# Side-chain swaps in a minibinder against an ArpU family regulator

The target is the ArpU family transcriptional regulator from Limosilactobacillus fermentum.

Target sequence: MSGLLFKDIDRHATAWRVIKFLDRPLDHYLAMSGKNRADLKSPILDSQPKGTPSGNANENRMVNIWLAGQVVDCVALAMQHSRKQCQDVLLGQYTVDEMSNNELAEALHLSTTTFTERKQEALNEFADRFEYWITKRGLTGEVPDLHVYR

Starting binder sequence: SPDMQTLIEFVRSIVRAFDENSDNDKRLDLAFMAYNKYKDQTDDEAVLDDIEAVMDLLYEARSDAEELEEAAEKLREYLKELEAAQ

The two are predicted to dock like this:
């Protein structure tokens, strides 16, 4: 009960928000940072970035490129630091492999029902891990919170 | 078309889930299963946008039983329109 001040997370809606984030906005962040979905499997340095780029009209484009790179790093860290069963789903569907739900369920030897439950669990773990990395890198407020509360 | 048939089957599956169940958590679980099943059956961006819009409608209404019943009614009407267009 030490978390009595924490809001109740709506796990269905959170999973849906994570899906939407990973399906389309992620591609924009990848493109802006010069990365691709294969890079989400690569090791990421855990260091805190130093200094914020200065902001004028021409430098706003450079700030956006820097932010996109930070967001992509946080995505990769969230996936790679997830529990193995959740990581298998996240990397299997949202990196370069582009596996369908049926293909991934078969590869993991899971029934459709069990796979759906595992996917919801994986998406919610991603929301938790992503919040940690976004906060650790000082990016709170630069990307939407992926948690949806009741 | 096969893409439109995918959309029809998706919406039909959700309407069935709502008609056959009164538990809103069960309804949303079944909707998520339908989403996972049918999104992989089409590459048509307009159909994928419509599938996403249906899921948005359900999740926006999820916390209020009256809003969720209104969403279900909108989907029943939408399904009738889709079927009539075929």
């Amino acid at each position: 009960m030490s978390g009595l001040l924490f809001k109740d997370i709506d796990r269905h809606a959170t999973a849906w928000r994570v899906i939407k984030f990973l399906d389309r906005p992620l591609d924009h962040y990848l493109a802006m940072s010069g990365k691709n979905r294969a890079d989400l499997k690569s090791p990421i340095l855990d260091s805190q970035p130093k200094g914020t780029p200065s902001g004028n009209a021409n430098e706003n484009r450079m700030v956006n490129i820097w932010l996109a790179g930070q967001v992509v790093d946080c995505v990769a860290l969230a996936m790679q630091h997830s529990r193995k069963q959740c990581q298998d789903v996240l990397l299997g569907q949202y990196t370069v492999d582009e596996m369908s739900n049926n293909e991934l369920a078969e590869a993991l030897h899971l029934s459709t029902t069990t796979f759906t439950e595992r996917k919801q669990e994986a998406l919610n773990e991603f929301a938790d891990r992503f919040e940690y990395w976004i906060t650790k890198r000082g990016l709170t407020g630069e990307v939407p919170d992926l948690h949806v509360y009741r | 078309s096969p893409d439109m048939q995918t959309l029809i089957e998706f919406v039909r599956s959700i309407v069935r889930a709502f008609d056959e169940n009164s538990d809103n958590d069960k309804r949303l679980d079944l909707a998520f299963m339908a989403y996972n099943k049918y999104k992989d059956q089409t590459d048509d961006e307009a159909v994928l946008d419509d599938i996403e819009a249906v899921m948005d409608l359900l999740y926006e209404a999820r916390s209020d039983a009256e809003e969720l019943e209104e969403a279900a009614e909108k989907l029943r009407e939408y399904l009738k329109e889709l079927e009539a267009a075929q």

All structures and effects here are computed, and none has been measured in an experiment.

## 1. D40->E

The swap D40->E, in the binder's helix 2, is expected to hurt badly. In the starting design, D40 rests against the target's S100 and N101 and hydrogen bonds to both the backbone and side chain of N101. With glutamate, no reliable binding arrangement emerges. The charge is unchanged, so the likely problem is reach: an extra methylene could carry the carboxylate past its partners. The starting sequence remains the working design.

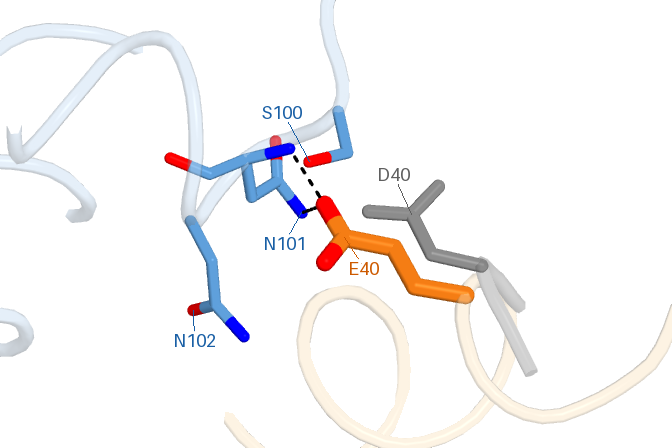
D40->E, with the old side chain in gray, the new one in orange and target residues S100, N101 and N102 in blue. In every panel, a dashed line is a polar contact in that particular model; the text goes by what most predictions agree on, which may be fewer bonds.

## 2. M33->S and E52->I

Pairing M33->S in helix 2 with E52->I in helix 3 is expected to hurt a great deal. Binder M33 lies against target T116, while binder E52 lies along the target's W16 and K20 and forms a salt bridge with R24. Serine offers little nonpolar surface and isoleucine has no charge, so either could explain why the variant cannot be placed convincingly. Both are dropped.

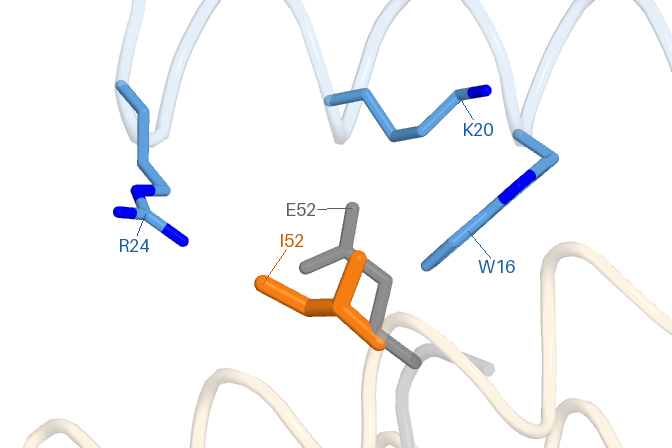
E52->I with target residues W16, K20 and R24.

## 3. N36->Y and M55->W

This variant carries N36->Y in helix 2 and M55->W in helix 3, and it is expected to hurt. Binder N36 hydrogen bonds to the target's N101 and K119. In the variant the binder sits differently, with Y36 against target H12 instead, while W55 touches target W16 as the methionine does. The added bulk may not fit the original arrangement, and neither swap is kept.

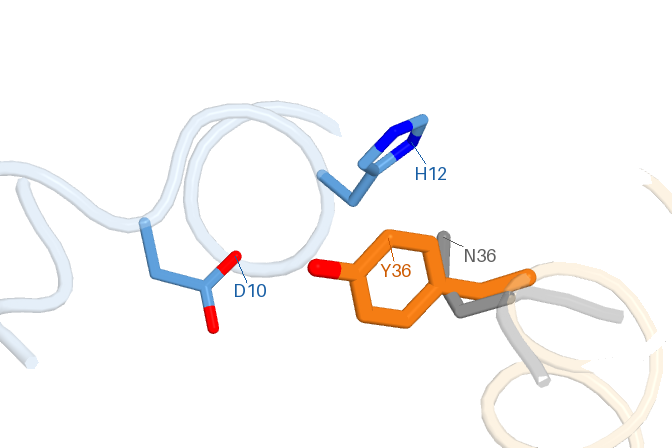
N36->Y near target D10 and H12, with the old binder laid onto the new pose.

## 4. D29->E and D40->E

Lengthening two helix 2 aspartates, D29->E and D40->E, is expected to hurt severely. Binder D29 normally hydrogen bonds to target H12, and binder D40 to target N101, but the variant gives no dependable complex. Since D40->E is already very damaging alone, this says little about glutamate at position 29. Both aspartates stay.

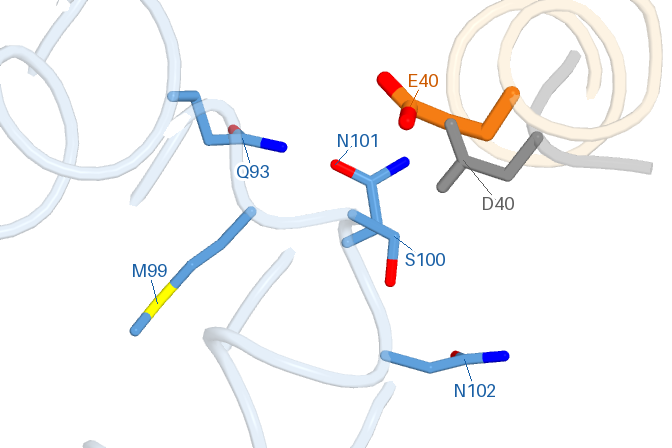
D40->E among target residues including M99, S100 and N101.

## 5. D29->N

On its own, D29->N is expected to hurt a lot. Asparagine nearly matches aspartate in size and could in principle still hydrogen bond to target H12, yet the binder's placement becomes uncertain. Perhaps the carboxylate is a better partner for the histidine than a neutral amide, though there are no trustworthy new contacts to check this against. D29 is retained.

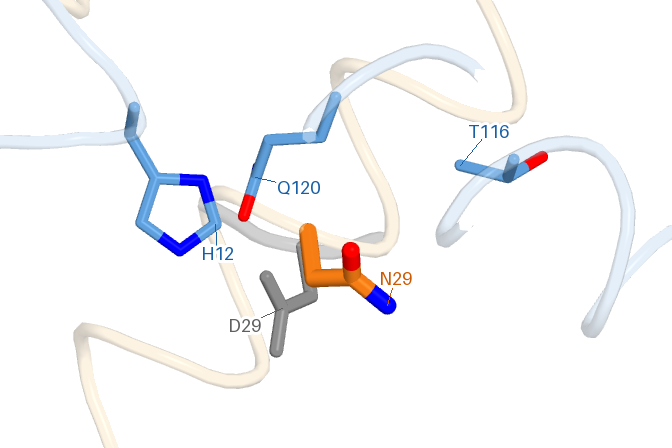
D29->N beside target H12, T116 and Q120.

## 6. N36->Y

Here N36->Y comes alone, and it is expected to hurt heavily. No credible arrangement replaces the one in which binder N36 bonds to the target's N101 and K119. A rigid aromatic ring is probably too large for this spot. Variant 3 suffers less, so W55 may help support the alternative pose seen there. The working design is unchanged.

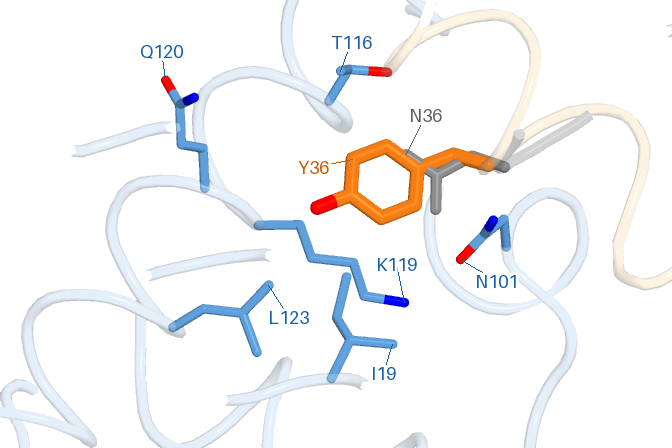
N36->Y with surrounding target residues, including N101, T116 and K119.

## 7. K39->R and E52->Q

Together, K39->R in helix 2 and E52->Q in helix 3 are expected to hurt greatly. The original binder residues both form salt bridges, K39 with target D23 and E52 with target R24. Arginine keeps the positive charge in a larger, flatter group, while glutamine keeps the shape of glutamate without its charge. The modelled complex is too uncertain to show which matters more, and both swaps are discarded.

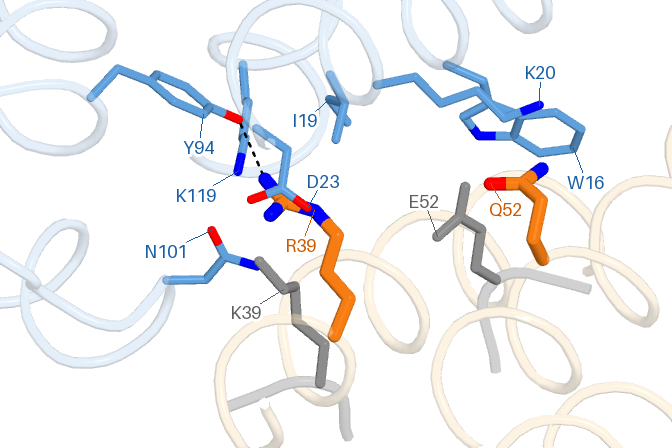
K39->R and E52->Q with target residues including W16, K20 and D23.

## 8. N36->L

The single swap N36->L is expected to help a great deal. Leucine gives up asparagine's side-chain hydrogen bonds to the target's N101 and K119, keeps the backbone hydrogen bond to N101, and nestles against N101, T116 and K119. Elsewhere, binder D25 now touches target H12, and binder M33 reaches target T112 and T113.

Although the target residues around position 36 are polar, threonine's methyl group and lysine's carbon chain offer nonpolar surface. Leucine plausibly covers it without the bulk of tyrosine. This variant becomes the working design.

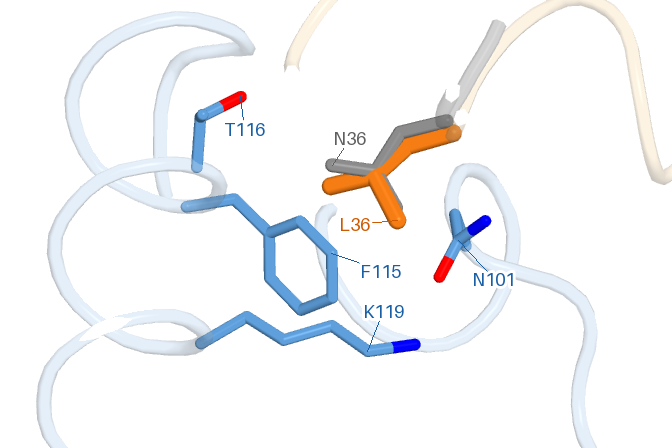
N36->L with target N101, F115, T116 and K119.

## 9. M55->P and R62->L

Two helix 3 swaps, M55->P and R62->L, are expected to hurt in combination. Binder R62 touches the target's D10 and A13 and forms a salt bridge with D10, whereas L62 contacts target V148. P55 still meets target W16, but proline tends to distort helices. Binder D56 gains packing against W16, while binder E52 ends up near the like-charged target D23, and some helix 2 packing is lost. Either swap could be responsible, and neither is carried forward.

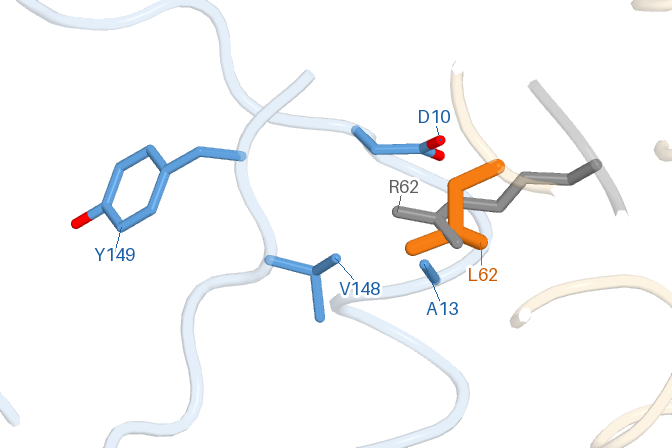
R62->L with target D10, A13, V148 and Y149.

## 10. D49->N

In helix 3, D49->N is expected to make essentially no difference. Binder D49 forms a salt bridge with target R24 in the starting design, but only grazes it in the working design. N49 makes no consistent target contact, so there is apparently little to lose here. The working design keeps D49.

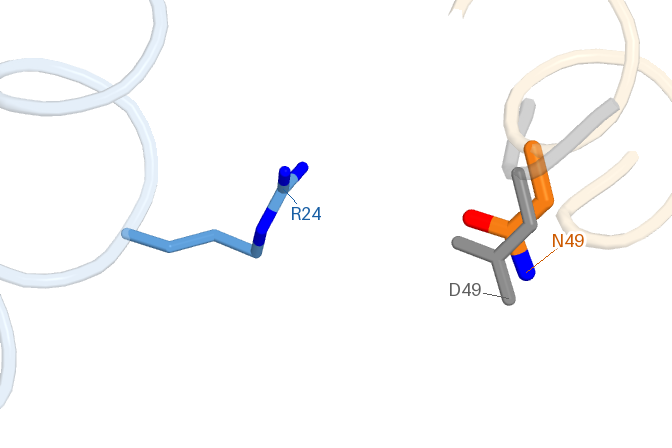
D49->N and target R24.

## 11. D29->K

Reversing a charge with D29->K is expected to hurt. Aspartate sits against target H12 and hydrogen bonds to it, while lysine instead forms a salt bridge with target E117. The new pairing seemingly fails to repay the loss. Along with variant 5, this suggests a preference for aspartate at this position, and it stays.

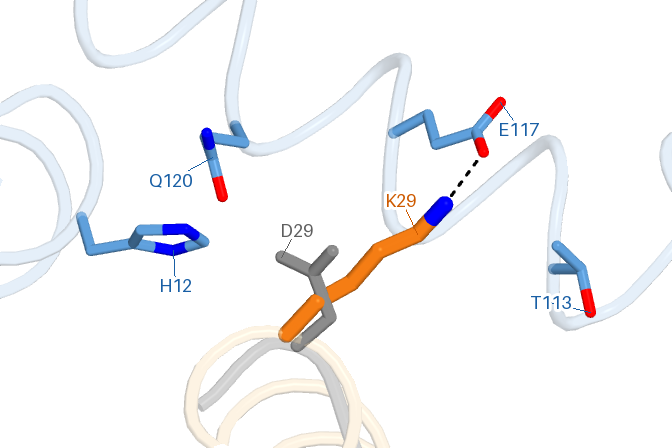
D29->K with target H12, T113, E117 and Q120.

## 12. D56->E and Y59->F

With D56->E and Y59->F in helix 3, the combined change is expected to hurt. Binder E56 preserves the hydrogen bond to target W16 and the salt bridge with target K20, and adds packing against both. F59 covers the target's H12, A13 and W16 just as tyrosine does. Binder F32 picks up target A15, while binder D25 loses target H12. Such similar contacts do not readily explain the decline. Neither swap is adopted.

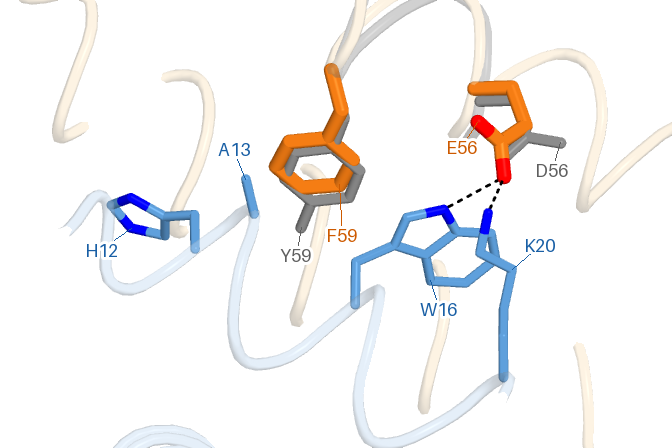
D56->E and Y59->F with target H12, A13, W16 and K20.

## 13. F32->W and L36->T

The swaps F32->W and L36->T, a turn apart in helix 2, are expected to hurt badly. Binder F32 contacts the target's I19, T116 and Q120. Tryptophan loses T116 but spreads to H12, A15 and L123. Threonine at position 36 keeps its contacts with target N101 and no longer reaches T116 or K119.

Binder D25 and L28 also lose target H12, and binder M33 loses target T112. The large ring may displace the helix, the short threonine may leave a gap, or both. The pair is dropped.

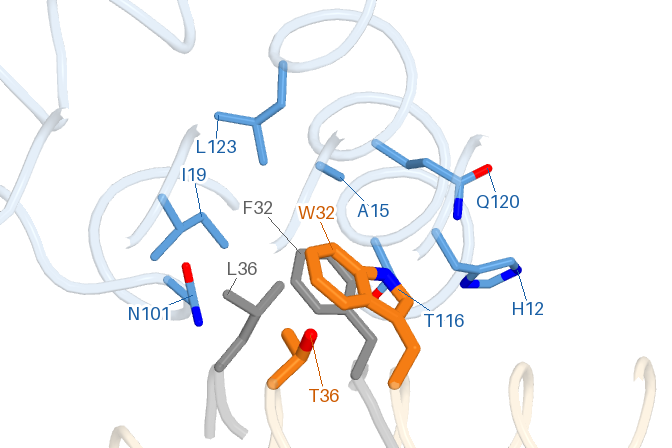
F32->W and L36->T with target residues including H12, I19, N101 and T116.

## 14. F32->M and R62->S

Combining F32->M in helix 2 with R62->S in helix 3 is expected to help. Methionine touches the same target residues as phenylalanine: I19, T116 and Q120. Serine replaces arginine's packing and salt bridge with a hydrogen bond to target D10, and binder S63 now meets target R150. Binder D29 gains a hydrogen bond to target Q120 and keeps the one to H12, though its packing there is lost.

A flexible methionine might let helix 2 settle better, or a small serine might let the end of helix 3 approach the target. Neither swap is tested alone, so the gain belongs to the pair. Both join L36 in the working design.

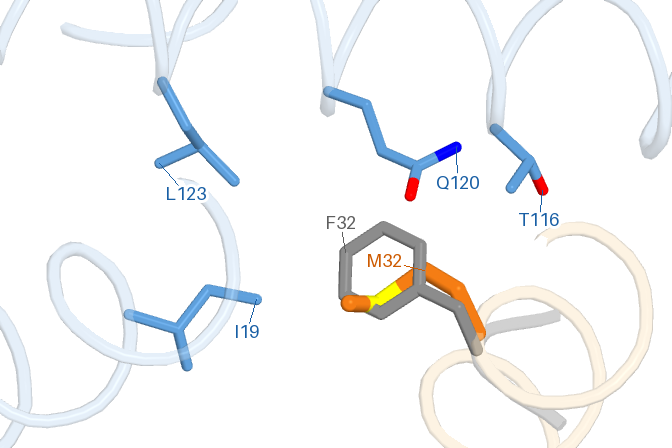
F32->M with target I19, T116, Q120 and L123.

## 15. L36->M and E52->K

Making L36->M alongside E52->K is expected to hurt severely. Methionine retains leucine's contacts with the target's N101, F115, T116 and K119. Binder K52 still touches target W16 and finds a salt bridge with target D23, but it loses K20 and puts a positive charge near R24, glutamate's former partner. That repulsion is the likelier cause, although a cost from methionine cannot be excluded. L36 and E52 remain.

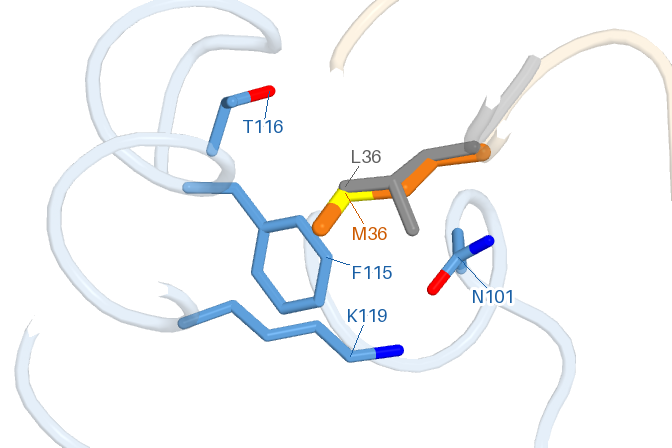
L36->M with target N101, F115, T116 and K119.

## 16. Y59->D

The helix 3 swap Y59->D is expected to hurt a great deal. Tyrosine lies across the target's H12, A13 and W16, and with aspartate the binder has no well-defined position. A short, charged side chain probably cannot cover this largely aromatic patch and would be costly to bury. Y59 stays.

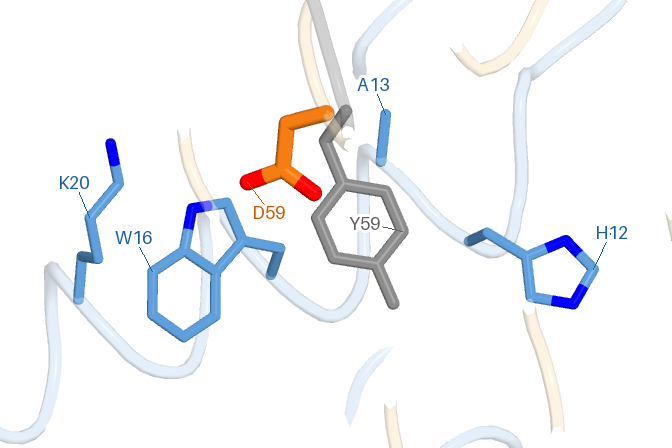
Y59->D near target H12, A13, W16 and K20, with the variant laid onto the earlier design's pose.

## The final design and what the target favors

The best design is variant 14, which carries F32->M, N36->L and R62->S. It is predicted to be far better than the start, with a confidently modelled interface.

Final binder sequence: SPDMQTLIEFVRSIVRAFDENSDNDKRLDLAMMAYLKYKDQTDDEAVLDDIEAVMDLLYEASSDAEELEEAAEKLREYLKELEAAQ

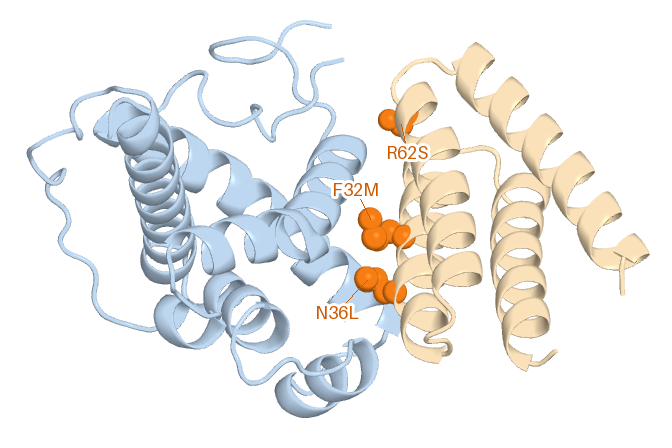
The whole final complex, with the target in pale blue, the binder in pale orange and side chains that differ from the start as orange spheres.

The predictions favor medium-sized nonpolar side chains in the middle of binder helix 2. The clearest case is leucine at position 36, against the target's N101, F115, T116 and K119. Binder M32 and M33 extend that surface around target T116. Nearby, binder Y35, M55 and Y59 surround target W16, and position 59 appears to need a broad side chain such as tyrosine.

Around this core, the predictions favor aspartate at binder position 29, facing target H12 and Q120, and at position 40, facing target N101. Binder K39, E52 and D56 complement the target's D23, R24 and K20 respectively, though these positions are only tested in paired swaps. Position 49 tolerates losing its charge, and serine at 62 is favored when it comes with methionine at 32.

The single swaps argue against tyrosine at 36, a longer acid at 40, a neutral amide or positive charge at 29, and aspartate at 59. Less directly, the paired swaps warn against removing or reversing the charge at 52, putting proline in helix 3, and combining a larger ring at 32 with a shorter side chain at 36.